# Side-chain edits in a minibinder against a Fido domain-containing protein

The surface covered on the target, a Fido domain-containing protein, consisted of N-terminal helices, adjoining loops and helices from later in the chain, with hydrophobic patches set among polar and charged groups. An 82-residue minibinder lay across it with three helices and a C-terminal tail. All structures and outcomes described here were computed, and none was tested experimentally.

Target sequence: MTLYLTPQQVLFIHHRLMRETGGDIGLRDLNSLKTVLTRPGQLEKEKELYPGLYKKSAVLLDGLVKEHPFLEGNKRTAIAAVDLFLRINGQRLAADEMEMVRFVRKCAGSPVSLEFITAWVWQYARPLRPVNIASPSTV

Starting binder: QEELNEEVKELFKEVLKEYIKAFLKGNGGKDDDDKDDILDLIKDVFDDSSSLNDDKYIETTVFILEVVKDFKKYNFEFLDDD

A model of the two together, with the target as the first chain:
């Protein structure tokens, strides 16, 4: 069962990012933030619209970058929120900082497909903790 | 454990209050509904029926700090935030 980010968690991580890496806090549109955070778990006809952890991560990244819910820190928050989302679901984002910056700039500056973002997240996702001999699932 | 959970919830409350302060300075928000919505988010942190359970508050806060710690100030200061 997938755990999803709440507005409180994303506001918290945005606050910490501004403190540690610079910038003012400021929320441009709280409703846009709420909408972005509900999309990954969205159902259509009682089926998940975005099945799979990596597609959900892509929806989250794309939504935060495109909807711009903060006055500053939307790109930093988007990539950090994906890492947080993966961690609460037992994984982590293992891209280095230069690759994270390169990719989130690409997502913000051009129309990048959801499938392309999904593949990127899949490529850099790692288990948060060591796993047993056999993986419980393949995706 | 329960005392630590309450300390973490108070930390969430103080963080969310900073967004109310920013709104009152004219830094963000469309209208007074955003302020009221932030107040509701604060209330939900302490609601027993919230989607966050107590064990997850502590673990999630640790994850937030770990994620932010991995952000190197040098590379992210140049990230464009339009």

Each variant was built on and compared with the template, the best design up to that point. Edits always refer to binder residues.

## G26->K and D81->L

This pair was predicted to be damaging, so the starting design remained the template. The new loop lysine reached target L71, where glycine had made no stable contact, and the tail leucine packed against target K75 and R76, which aspartate had only grazed. These added contacts did not explain the decline.

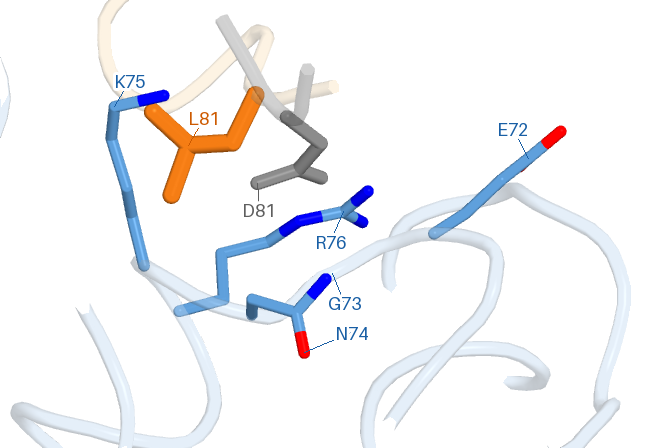
D81->L beside target K75 and R76, with the old side chain in gray, the new one in orange and target residues in blue. Each close-up shows one of several predicted models, with close polar atoms joined by dashes; the text counts only contacts that most of the models share.

## Y19->F and I38->Q

The modelled interface deteriorated sharply, and neither edit was kept. In binder helix 1, phenylalanine preserved the ring's packing but lost tyrosine's hydrogen bonds to target H14 and the backbone of target L11 and H15. In helix 2, glutamine bonded to the backbone of target R28, replacing an isoleucine lying loosely against target L27 and L30. Either edit could have been responsible.

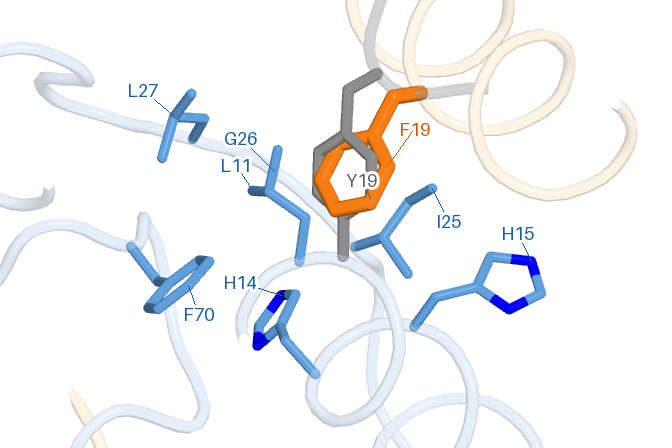
Y19->F among target L11, H14, H15 and I25.

## F12->R and E18->L

These helix 1 edits were expected to hurt badly and were discarded. Binder F12 had packed against target Q8, Q9 and F12, whereas arginine found no lasting partner, suggesting that a flexible, charged chain could not replace the ring. Leucine also reduced the glutamate's contacts with target H15 and I25 to a glancing touch on H15.

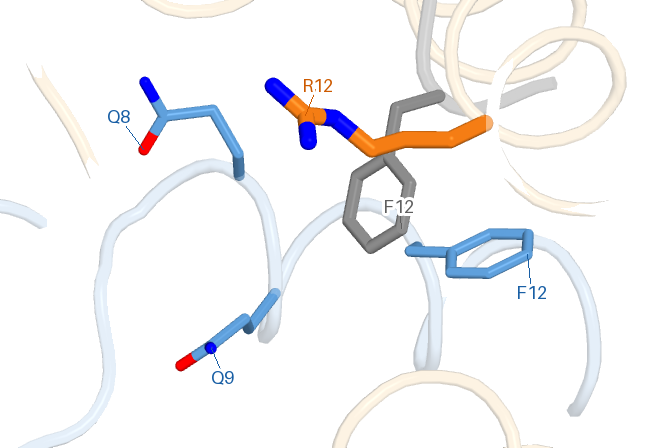
F12->R facing target Q8, Q9 and F12.

## L11->A and Y19->F

This variant was predicted to be neutral, leaving the template unchanged. Alanine in helix 1 still met target F12. Phenylalanine again lacked the hydrogen bonds, but its packing extended to target G26, L27 and F70. The tyrosine hydroxyl therefore seemed dispensable, casting suspicion on I38->Q in the earlier pairing.

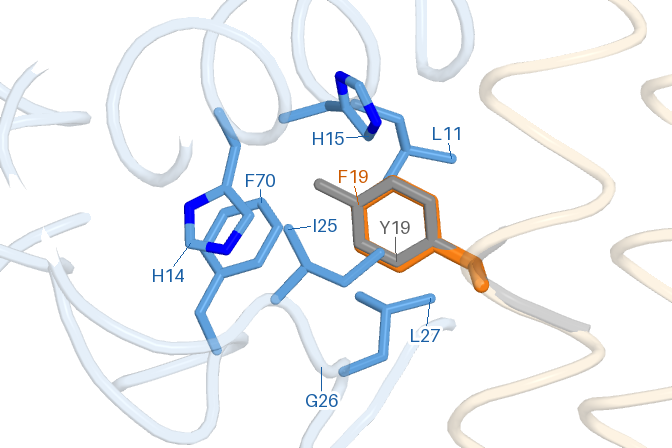
Y19->F with target L11, H14, I25, L27 and F70.

## F63->S and N75->L

The predicted effect was negative, and the template stood. Serine in helix 3 gave up the ring's packing against target R87, I88 and L128, while binder position 75, in the tail, stayed marginal to target E97 and V101. Loss of the large hydrophobic side chain was the likelier cause.

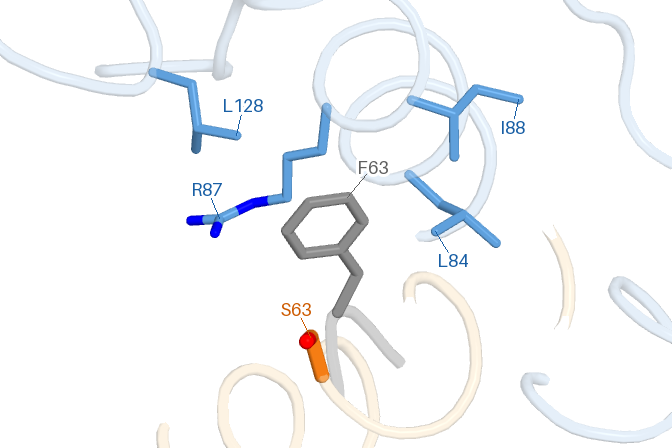
F63->S opposite target L84, R87, I88 and L128.

## G28->K and I38->Q

Together these edits were predicted to be strongly deleterious and were dropped. The loop glycine had brushed target L27 and L71, and the isoleucine target L27 and L30; neither replacement held a contact. A second large setback involving I38->Q suggested that isoleucine helped position helix 2, although that edit was never made alone.

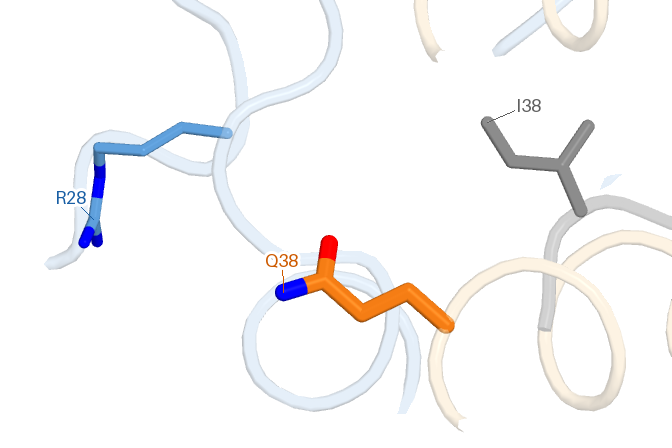
I38->Q near target R28, with the old binder superposed on the new pose.

## V45->N and F63->I

The modelled interface deteriorated markedly, so the variant was set aside. Asparagine in helix 2 contacted target Q8, as valine had. Isoleucine retained target R87 and met L84, but no longer reached I88 or L128. Hydrophobicity without the ring's reach may have been insufficient, though asparagine, a poor helix former, could also have contributed.

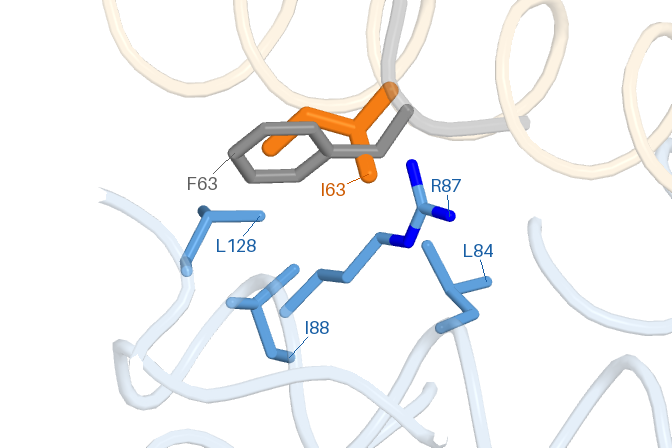
F63->I beside target L84, R87, I88 and L128.

## L52->H and V67->N

This combination was expected to hurt and was not adopted. In the loop before helix 3, histidine exchanged packing against target T6 for a hydrogen bond to target Q8. Within that helix, valine had nestled among target I13, A80, D83 and R87; asparagine instead touched target L84 and bonded to R87. The new hydrogen bonds apparently did not repay the lost packing.

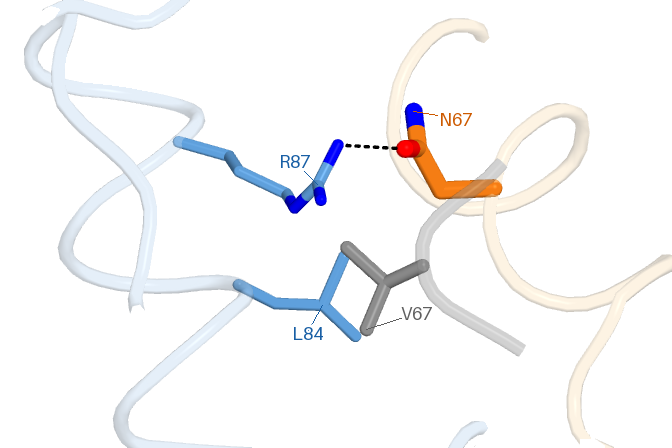
V67->N with target L84 and R87, the old binder overlaid on the new pose.

## L41->H and V45->G

These helix 2 edits were predicted to be highly damaging and were rejected. Leucine had spanned target P7, Q8 and L30, with a backbone hydrogen bond to Q8, whereas histidine lay against target L30 and K34. Glycine scarcely reached target Q8 and may have loosened the helix. Both edits thus withdrew contact from the same glutamine.

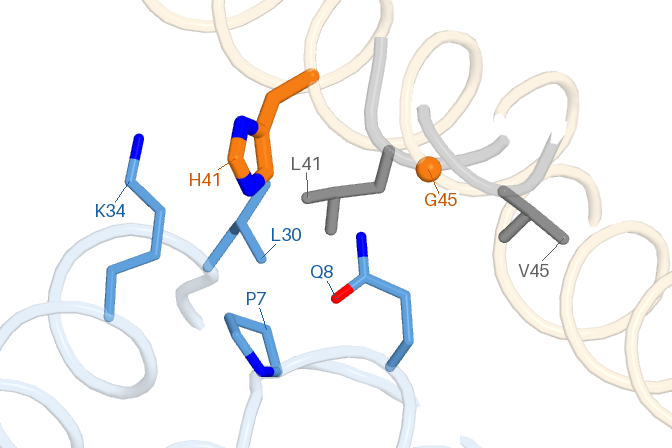
L41->H and V45->G near target P7, Q8, L30 and K34, with the old binder superposed on the new pose.

## N27->P and D82->Q

The predicted effect was strongly negative, and the template was retained. Proline lost the loop asparagine's faint contacts with target D24, G26, L27 and L71, while the binder's last residue remained peripheral, near target K75. Such light contacts hardly explained the result; proline's restricted backbone may have distorted the loop.

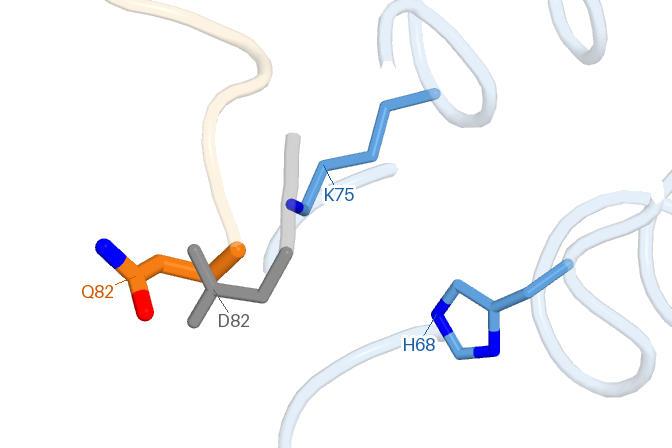
D82->Q near target H68 and K75.

## K56->Y and E66->Q

The pair was predicted to be tolerated, but offered no gain and was not carried forward. The loop tyrosine packed against and hydrogen-bonded to target Q9, replacing lysine's contact with target L3. In helix 3, glutamine turned a salt bridge with target R87 into a hydrogen bond, suggesting that charge was not essential there.

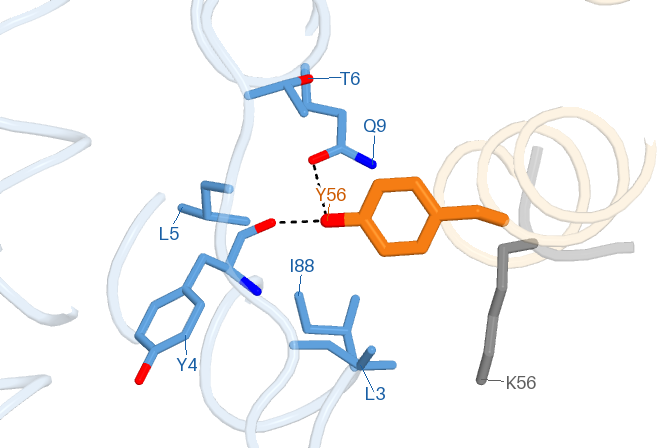
K56->Y beside target L3, T6 and Q9.

## D37->Q and L79->D

These edits were expected to hurt severely and were abandoned. Glutamine in helix 2 stayed against target L30 and traded a salt bridge with target K34 for hydrogen bonds to N31 and K34. The tail leucine had rested on target K75, R76, V101, V104 and R105, but aspartate only skimmed K75 and R105. Despite its positive charges, this patch seemed to prefer a nonpolar partner.

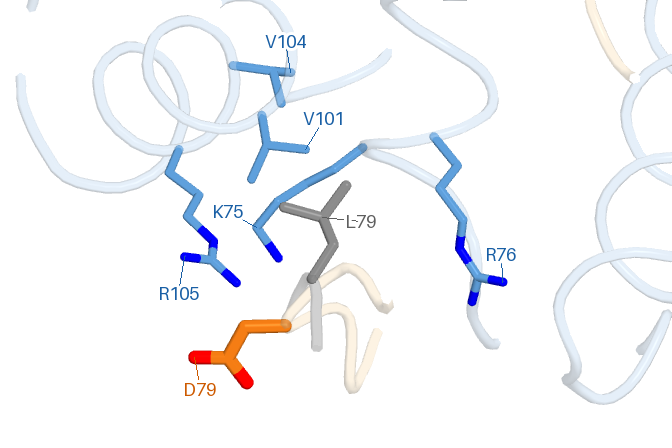
L79->D among target K75, R76, V101, V104 and R105.

## Y19->S and D80->H

Here the modelled interface deteriorated greatly, and the template stayed. Serine kept only target H15 from tyrosine's network, and the tail histidine lost aspartate's slight contacts with target K75 and R105. Since phenylalanine had been tolerated in one pairing, the ring was probably the important feature of binder Y19.

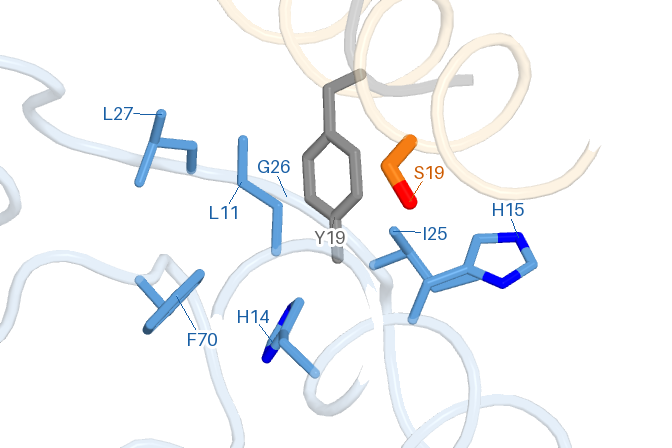
Y19->S facing target L11, H14, H15 and I25.

## L52->F and L65->G

This variant was predicted to be advantageous and became the template. The loop phenylalanine packed against target Q8, where leucine had met target T6. Glycine in helix 3 removed a side chain that hardly reached target R16, and binder T60 gained contact with target I88. Aromatic packing against the glutamine was a plausible benefit, but the edits could not be credited separately.

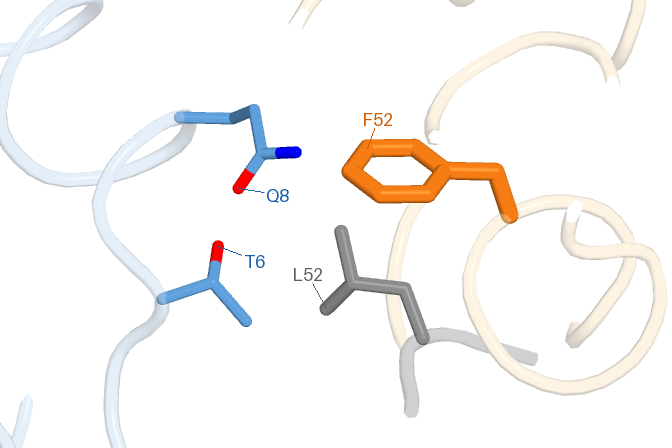
L52->F beside target T6 and Q8, the old binder overlaid on the new pose.

## L41->E and D44->S

On the new template, the predicted effect was heavily negative, and neither edit survived. Glutamate lost leucine's hold on target P7 and Q8 and merely grazed target L30 and N31. Serine, also in helix 2, shifted a faint contact from target Q8 to K34. As with histidine, a more polar residue appeared ill suited to binder position 41.

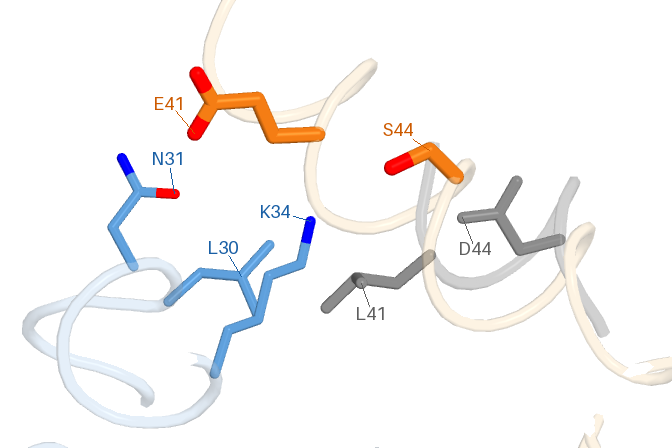
L41->E and D44->S near target L30, N31 and K34, with the old binder superposed on the new pose.

## E77->S and D81->L

These tail edits were predicted to be beneficial and joined the template. Binder position 77 had no stable contact before or after, and position 81 moved from the fringe of target K75 and R76 to that of R105. Contacts did not account for the gain. Because D81->L had also appeared in a poorer variant, its value may have depended on the accompanying edits.

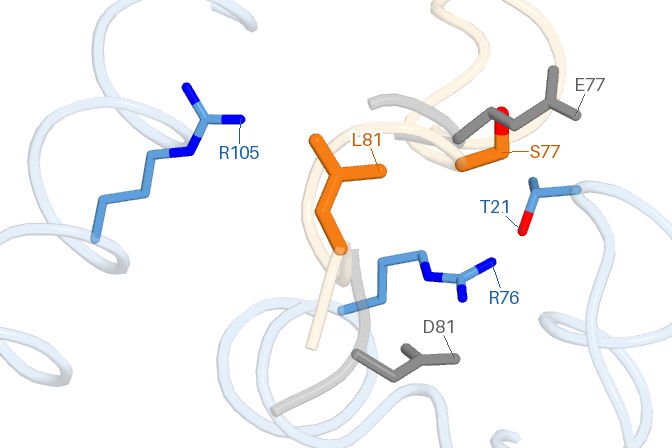
E77->S and D81->L with target T21, R76 and R105, the old binder overlaid on the new pose.

## The design carrying L52->F, L65->G, E77->S and D81->L

This design was the best overall, predicted to be far better than the start and modelled with a confident interface.

Final binder: QEELNEEVKELFKEVLKEYIKAFLKGNGGKDDDDKDDILDLIKDVFDDSSSFNDDKYIETTVFIGEVVKDFKKYNFSFLDLD

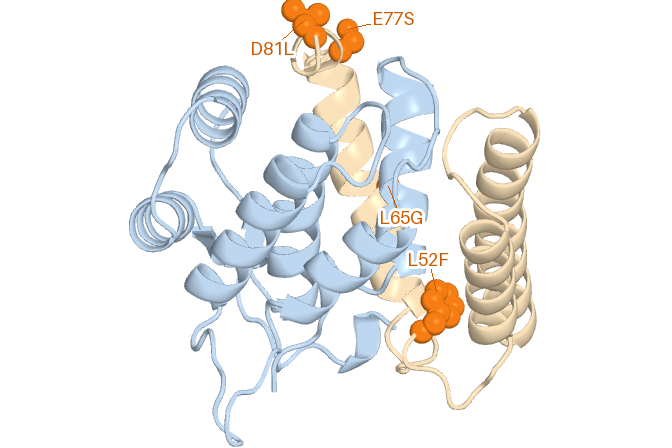
The final complex, with the target in pale blue, the binder in pale orange and side chains that differ from the start as orange spheres.

The predictions favored hydrophobic anchors on all three binder helices, although paired edits left each assignment an inference. Helix 1 did best with aromatic rings at position 12, against target Q8, Q9 and F12, and at position 19, against target L11, H14 and I25. Helix 2 favored leucine at 41, bridging target P7, Q8 and L30, and probably nonpolar residues at 38 and 45. Helix 3 favored phenylalanine at 63, reaching target I88 and L128, and valine at 67, against target I13 and A80. Phenylalanine suited binder loop position 52, while positions 11 and 66 accepted a smaller and an uncharged residue, respectively.

The models disfavored shrinking the anchors or making them polar, even where new hydrogen bonds formed. Lysine or proline in the binder loop at 26 to 28 appeared only in poorer variants, as did aspartate at 79, although binder L79 was no longer among the final contacts.